Nanobody variants against a HicA family toxin

The target is a type II toxin-antitoxin system HicA family toxin from Alphaproteobacteria.

Target sequence: MPSRVQFLREIRALARARSLFVKVDTKKGKGSHFRVRVGQRVTTIPEKLSPLMTRIIRKQLGLD

Starting nanobody (VHH), numbered sequentially along the chain: QVQLQESGGGLVQPGGSLRLSCAASGFTISLYHMSWVRQAPEKGLEWVSTILLMSGETYYKDSVKGRFTVSRDNAKNTLYLQMNSLKPEDAAQYYCARLFYFYPGGTTDGIELRGQGTQVTVSS

Predicted structure:
């Protein structure tokens, strides 16, 4: 089970391989959710991740 | 087995209010970006509002900001659209949609799944 830090590292690597810009905003949203943009796509990454959540998030960012 | 069912449409006067509901089955609604989109006769789909997975951050088409509120009830696995101060131009078939992806400014070509819709009519 990857931590959020490890998952963000994966997202940045996948985005870099595709020449996509990544922006992470740790101050948007309530609680500990991060807003993440990859290229034009936006999603949220919760503090606690599950394997299902990581698969969904990768799809929504176009990194699957 | 995976489906969305909209309800709550009807006929209202200009300035009136309606609350639309969208019951989701076969998946957990909070794990997806969910949108309301609408279609008036002989027009294409128009994005109305989106609520983001998990965080629940919301986005609105400019013309509905301050009048419409998207929300969800995770315990009931249901999406809502509260529509206040309705105008004739809001009349349309309203659909809730599960998205492949979302970008700010709205998305109608990222729809993975939508329901059959519910009709909203605004007339004097």
């Amino acid at each position: 089970m990857p931590s959020r830090v490890q998952f963000l590292r994966e997202i940045r690597a996948l985005a870099r391989a595709r020449s996509l810009f990544v922006k992470v905003d740790t101050k948007k949203g309530k609680g500990s959710h991060f807003r993440v943009r990859v290229g034009q796509r936006v999603t949220t990454i919760p503090e606690k991740l599950s394997p299902l959540m990581t698969r969904i998030i990768r799809k929504q960012l176009g990194l699957d | 087995q995976v489906q969305l069912q909209e309800s709550g449409g009807g006929l209202v006067q200009p300035g009136g209010s309606l609350r639309l509901s969208c019951a989701a089955s076969g998946f957990t609604i909070s794990l997806y970006h969910m949108s309301w989109v609408r279609q008036a006769p002989e027009k294409g789909l128009e994005w109305v509002s989106t609520i983001l997975l998990m965080s629940g951050e919301t986005y609105y088409k400019d013309s509905v900001k301050g009048r419409f509120t998207v929300s969800r009830d995770n315990a009931k696995n249901t999406l809502y659209l509260q529509m206040n101060s309705l105008k004739p131009e809001d009349a349309a078939q309203y659909y809730c949609a599960r998205l492949f992806y979302f970008y700010p400014g709205g998305t109608t070509d990222g729809i993975e799944l939508r329901g059959q819709g519910t009709q909203v009519t605004v007339s004097s």

All structures and binding changes described here are computed predictions, not measurements.

The first mutant changes Ser55 to Ile in the binder's CDR2 loop, and its affinity is estimated to be lower than that of the starting design. Serine rests against target His33 and Thr44 and forms a hydrogen bond with Thr44. With isoleucine, no reliable bound arrangement emerges, so there are no new contacts to compare. A nonpolar side chain that branches close to the backbone may fit poorly at this polar spot. The starting design remains the baseline, meaning the best design so far, on which each new change is made.

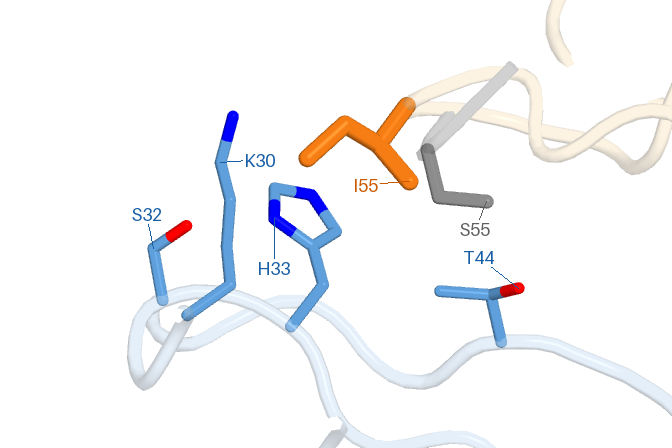
Ser55 to Ile, with the old side chain in gray, the new one in orange, and target Lys30, Ser32, His33 and Thr44 in blue. Throughout, dashed lines are the polar contacts of just the one model drawn; the text goes by what most predictions agree on, which may be fewer bonds.

Once Leu53 to His is introduced in CDR2, the nanobody is predicted to bind neither more tightly nor more weakly. Leucine lies against target Thr43 and Thr44, with its backbone hydrogen-bonded to Thr44. Histidine keeps that bond, adds hydrogen bonds to both threonines and touches target Ile57. Polar groups must give up water to bond across an interface, and here the new bonds may only repay that cost. Leu53 stays.

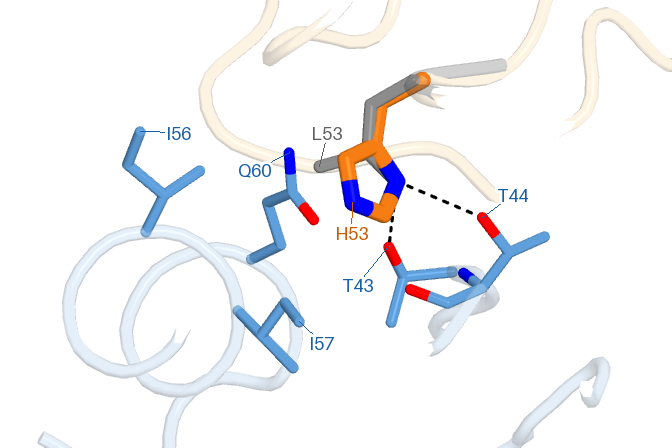
Leu53 to His, with target Thr43, Thr44, Ile56, Ile57 and Gln60.

The Met54 to Phe mutant, also in CDR2, behaves in the prediction as an improved binder. Methionine contacts only target Met53, whereas phenylalanine spans Pro46, Met53 and Ile57. These target residues form a nonpolar patch where a loop meets a helix, and a broad, rigid ring probably covers it better than a slender, flexible chain. The gain comes even though binder His33 loses its hydrogen bond to target Thr43. Phe54 joins the baseline.

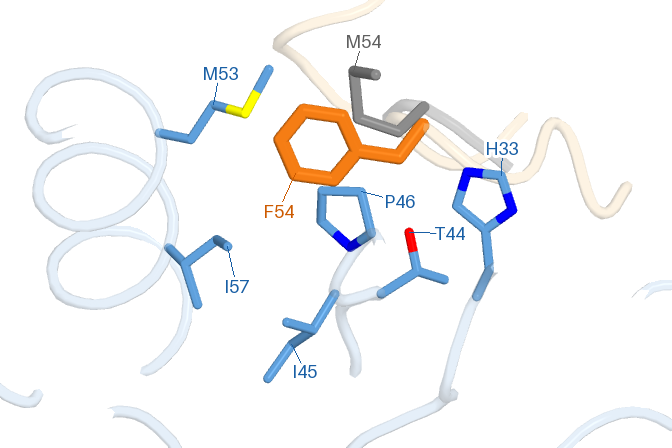
Met54 to Phe, with target His33, Thr44, Ile45, Pro46, Met53 and Ile57.

For Thr108 to Leu in CDR3, the estimated affinity is close to that of the baseline. Neither residue makes a lasting contact with the target, so the added hydrophobic surface presumably has nothing there to bury itself against. The change is not kept.

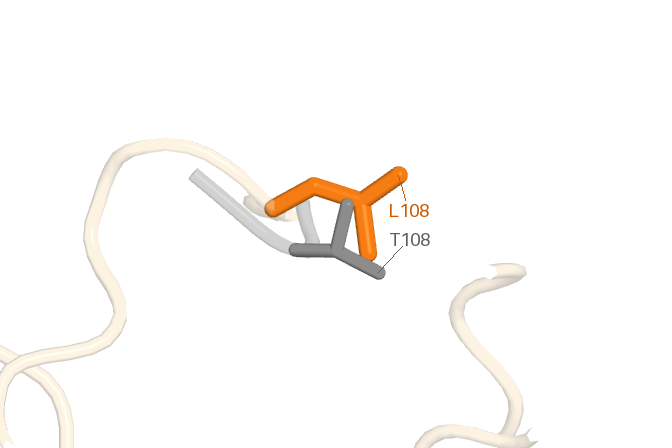
Thr108 to Leu, with no target residue near enough to be drawn.

Changing Tyr103 to Asn in CDR3 leaves predicted binding about where it was. Tyrosine leans on target Gln40, and asparagine keeps that contact while adding a hydrogen bond to the same residue. Both amides can also bond with water, which may be why pairing them brings no clear benefit. The baseline keeps Tyr103.

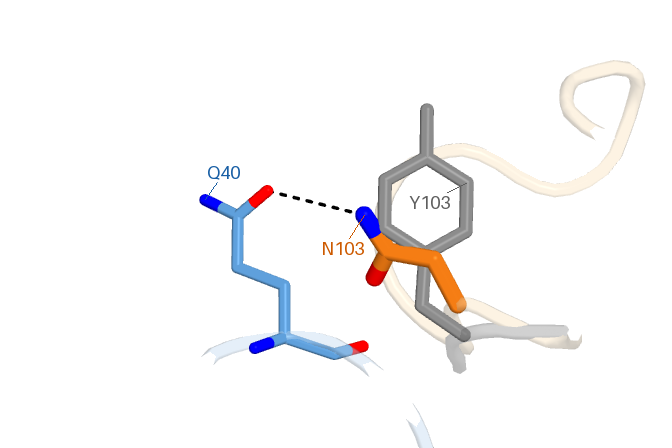
Tyr103 to Asn, beside target Gln40.

The Tyr103 to His mutant is modelled as a binder equivalent to the baseline. The smaller, more polar ring sits against target Gln40, as tyrosine does, and reaches nothing new. This suggests that the contact does not depend on tyrosine's size or its hydroxyl group. Histidine is not carried forward.

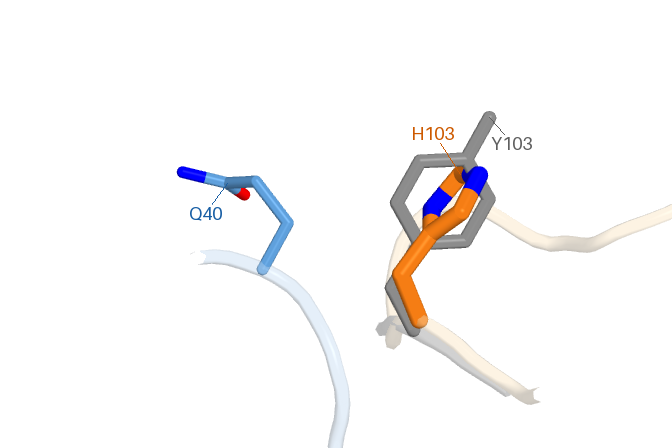
Tyr103 to His, beside target Gln40.

The affinity of the Tyr103 to Ile mutant is estimated to be higher than that of the baseline. Isoleucine retains the contact with target Gln40 and also meets Arg41, which tyrosine, asparagine and histidine do not. Although glutamine and arginine have polar tips, their stems are hydrocarbon, and a branched aliphatic side chain may settle well against them. Ile103 enters the baseline alongside Phe54.

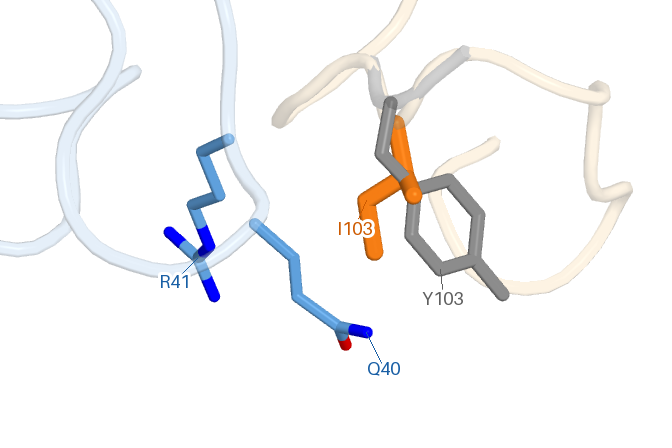
Tyr103 to Ile, with target Gln40 and Arg41.

Once Leu31 to Phe is introduced in CDR1, the nanobody is expected to bind more tightly. In the baseline, leucine touches only target Ile56, while phenylalanine covers Leu52, Met53 and Ile56, a hydrophobic face of a target helix. Leucine did reach these same residues in the starting design, so the ring's advantage may lie in covering them more fully or steadily. Binder His33 no longer presses against target Gln60, but the balance is favorable and Phe31 is kept.

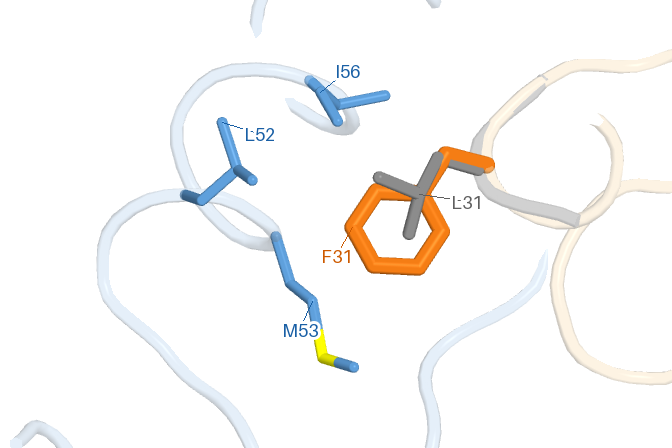
Leu31 to Phe, with target Leu52, Met53 and Ile56.

The Phe54 to Asn mutant is predicted to be a severely compromised binder. Asparagine still touches target Pro46 and Met53 but falls short of Ile57. It also puts a polar amide against nonpolar side chains that cannot replace its hydrogen bonds to water. Both effects probably contribute, and Phe54 stays.

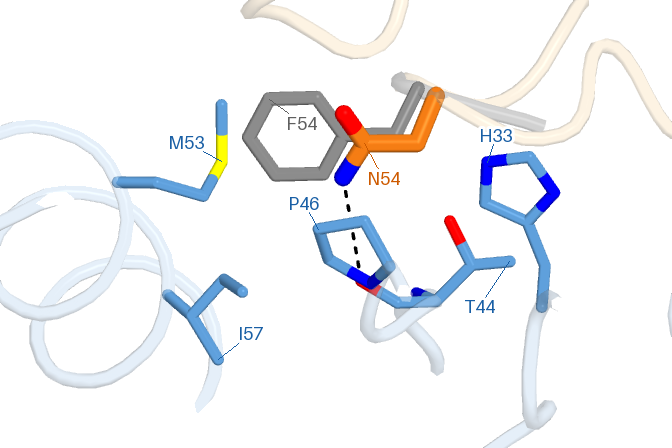
Phe54 to Asn, with target His33, Thr44, Pro46, Met53 and Ile57.

With Phe54 to Leu, the estimated affinity is far below that of the baseline. Leucine likewise keeps target Pro46 and Met53 and loses Ile57. Nearby contacts shift as well. Binder His33 regains its hydrogen bond to target Thr43 and its packing against Gln60, binder Ser55 gains a hydrogen bond to target Thr44, and binder Leu52 loses contact with Thr44. Since leucine is itself nonpolar, hydrophobicity alone appears insufficient here, and the ring's reach and shape seem to matter. The change is dropped.

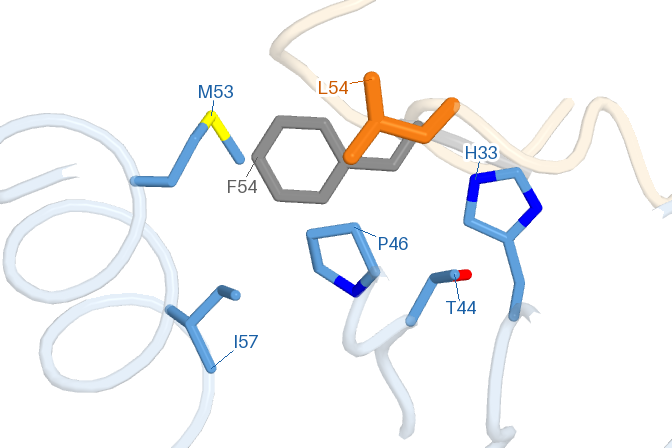
Phe54 to Leu, with target His33, Thr44, Pro46, Met53 and Ile57.

Changing Gly56 to Asp in CDR2 makes the nanobody a weaker binder in the prediction. Both residues only graze target Lys30, so the new negative charge forms no salt bridge, and the backbone of binder Phe54 gains a hydrogen bond to target His33. These contacts do not explain the loss. Glycine may allow a loop shape that is harder for aspartate to adopt. Gly56 is retained.

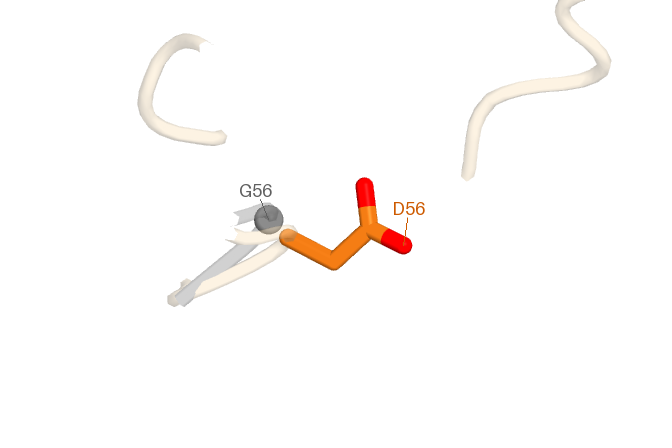
Gly56 to Asp, with no target residue near enough to be drawn.

The Phe54 to Val mutant is modelled as a much poorer binder than the baseline. Valine loses the whole patch of target Pro46, Met53 and Ile57 and rests on target His33 instead. The binder's own His33 recovers its hydrogen bond to target Thr43 and its packing against Gln60, but this does not compensate. Valine is probably too short to do the ring's job, and it is not kept.

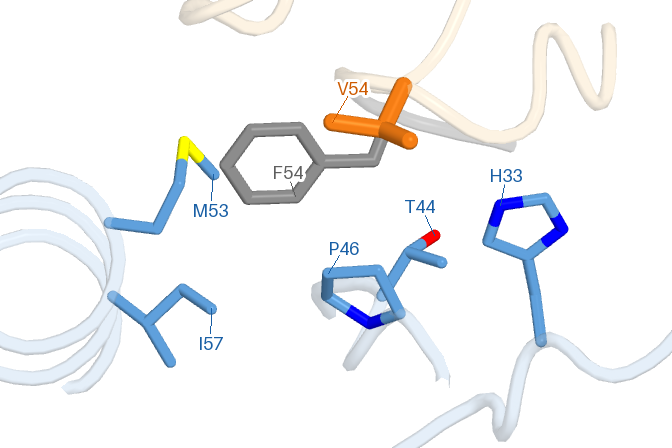
Phe54 to Val, with target His33, Thr44, Pro46, Met53 and Ile57.

The Ser55 to Asn mutant's affinity is estimated to be far lower than that of the baseline. Both side chains lie against target His33 and Thr44, but the backbone hydrogen bond that Ser55 makes to Thr44 in the current baseline is missing with asparagine. One reading is that an amide held so close to the main chain pushes the loop out of position. A side-chain change can thus cost a backbone interaction. Ser55 stays.

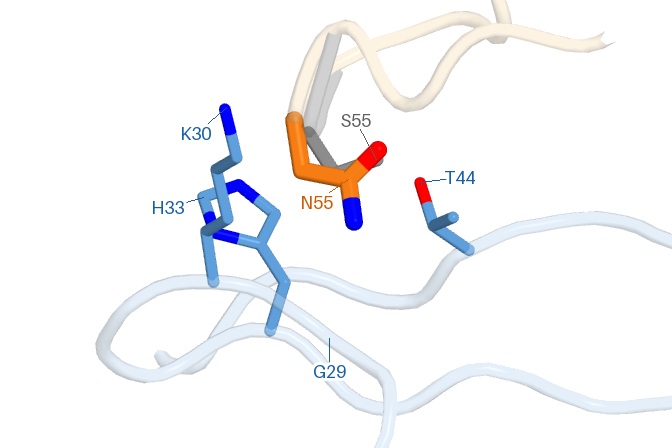
Ser55 to Asn, with target Gly29, Lys30, His33 and Thr44.

With Tyr101 to Gln in CDR3, predicted binding is neither tighter nor weaker. Tyrosine lies along target Arg41, and glutamine preserves that contact and adds a hydrogen bond to it. Meanwhile, binder Phe100 loses its packing against target Lys59. The gain and loss may cancel, or both may be minor. Tyr101 remains in the baseline.

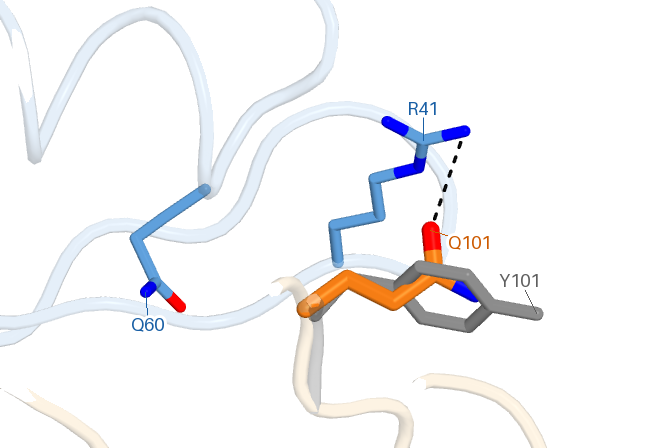
Tyr101 to Gln, with target Arg41 and Gln60.

The Leu53 to Ala mutant is computed to be an improved binder. Alanine gives up leucine's contact with target Thr43 but keeps the backbone hydrogen bond to Thr44. The gains appear in the binder's CDR1: the Phe31 backbone bonds to target Gln60, Tyr32 settles against target Ile56, and His33 trades a hydrogen bond with target Gln60 for one with Thr43. Removing bulk from CDR2 plausibly lets the neighboring loop seat itself better. Ala53 is carried forward.

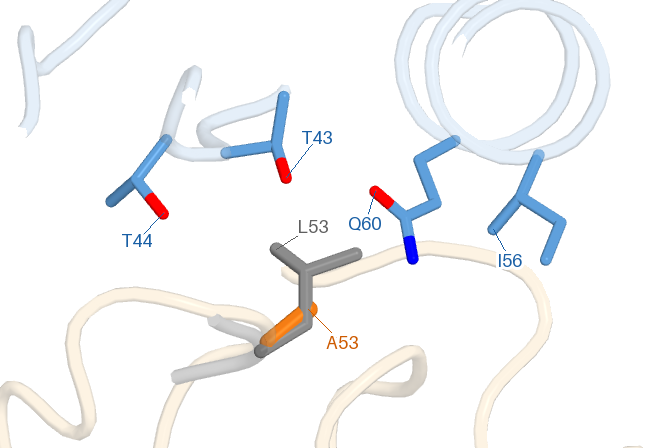
Leu53 to Ala, with target Thr43, Thr44, Ile56 and Gln60.

For Ala53 to Asp, the estimated affinity falls far below that of the new baseline. Aspartate keeps the backbone bond to target Thr44 and adds hydrogen bonds to Thr43, Thr44 and Gln60, while binder His33 loses its bond to Thr43. On their own, these contacts would not suggest such a drop. The likely cost is burying a negative charge among neutral partners, which may not make up for the water it sheds. Ala53 stays.

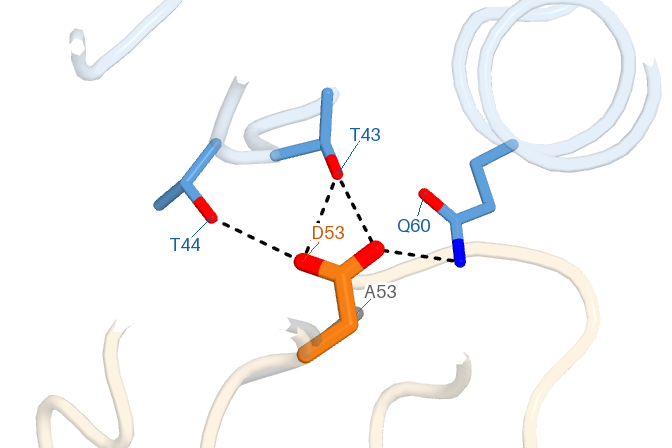
Ala53 to Asp, with target Thr43, Thr44 and Gln60.

Once Phe54 to Ser is introduced, the nanobody is predicted to bind much more weakly. The ring's packing against target Pro46, Met53 and Ile57 gives way to glancing contact with target His33, Thr44 and Pro46. Small and polar, serine presumably leaves the hydrophobic patch uncovered. The baseline keeps Phe54.

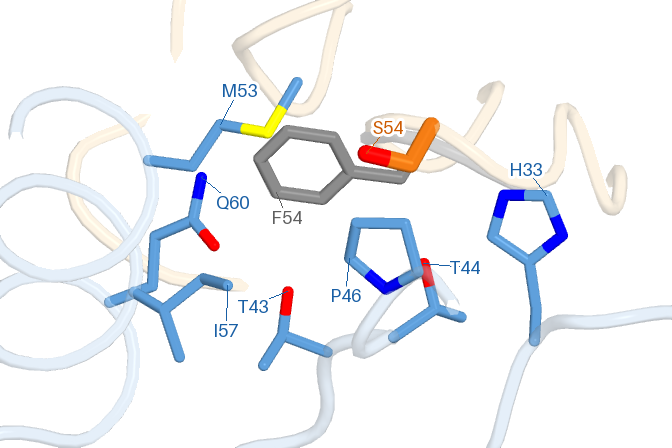
Phe54 to Ser, with target residues including His33, Thr44, Pro46, Met53 and Ile57.

The Ser55 to Gln mutant behaves in the prediction much like the baseline. Glutamine preserves serine's contacts with target His33 and Thr44, including the backbone hydrogen bond, although binder His33 loses its bond to target Thr43. Size alone therefore does not seem to be the constraint. Glutamine branches farther from the backbone than isoleucine or asparagine, which may let it carry its bulk clear of the loop. With no clear gain, it is not adopted.

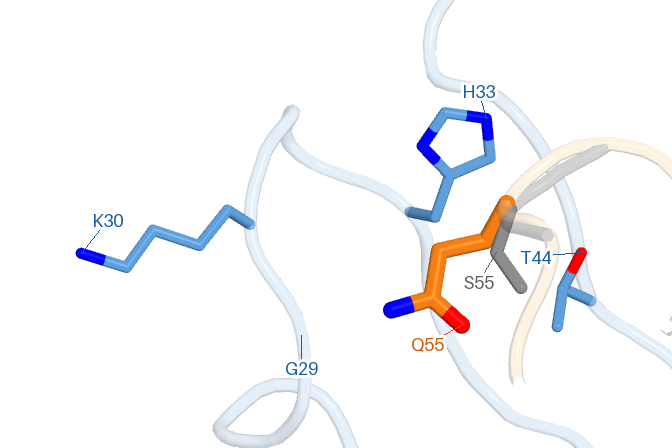
Ser55 to Gln, with target Gly29, Lys30, His33 and Thr44.

The affinity of the Phe100 to Pro mutant, in CDR3, is estimated to be close to that of the baseline. Either residue only brushes target Lys59 and Gln60, and binder Tyr101 picks up a contact with Gln60. This ring apparently contributes little to the interface, and the loop seems to tolerate proline's restricted backbone. Phe100 is retained.

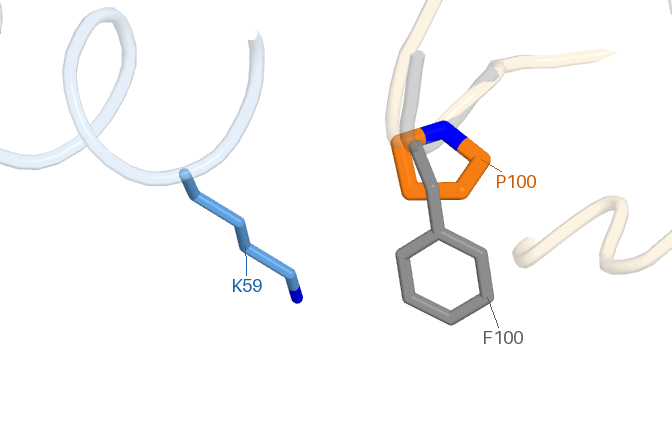
Phe100 to Pro, beside target Lys59.

The best design overall combines Leu31 to Phe, Leu53 to Ala, Met54 to Phe and Tyr103 to Ile. It is predicted to bind far better than the starting design, and its interface is modelled with confidence.

Final sequence: QVQLQESGGGLVQPGGSLRLSCAASGFTISFYHMSWVRQAPEKGLEWVSTILAFSGETYYKDSVKGRFTVSRDNAKNTLYLQMNSLKPEDAAQYYCARLFYFIPGGTTDGIELRGQGTQVTVSS

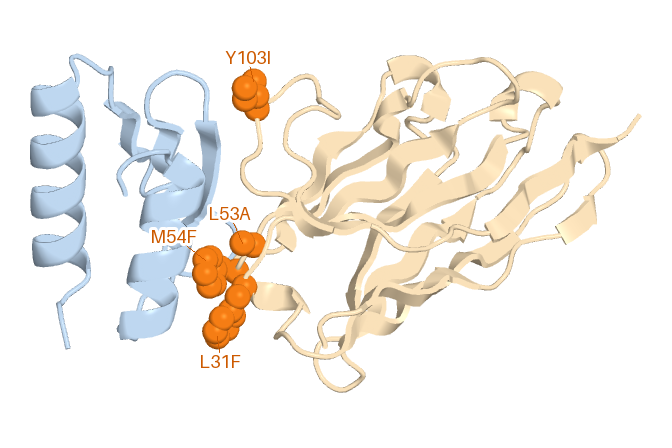
The whole final complex, with the target in pale blue, the binder in pale orange, and the side chains that differ from the start as orange spheres.

Against this target, the predictions favor aromatic coverage of the hydrophobic surface on and beside a helix. Binder Phe31 covers target Leu52, Met53 and Ile56, supported by binder Tyr32, while binder Phe54 covers target Pro46, Met53 and Ile57. Position 54 is especially demanding, since replacing its ring with leucine, valine, asparagine or serine brings a large predicted loss.

Along the target strand from Arg41 to Thr44, the predictions favor side chains that leave room for backbone hydrogen bonds. That means a small, uncharged alanine at binder position 53 and serine or glutamine at 55, with glycine next to it at 56. At binder position 103, isoleucine does best of the residues tried, meeting target Gln40 and Arg41, while position 101 accepts tyrosine or glutamine. Binder His33, Pro104 and the Phe102 backbone also engage target Val42, and binder Glu57 forms a salt bridge with target Arg35, though no mutant tests these positions.

The predictions argue against shrinking Phe54, placing aspartate at binder position 53 or 56, and putting isoleucine or asparagine at 55. They show little to gain from the changes tried at the peripheral positions 100 and 108, or from simply adding side-chain hydrogen bonds. What they favor most is well-fitted nonpolar packing around a backbone that keeps its bonds to the target.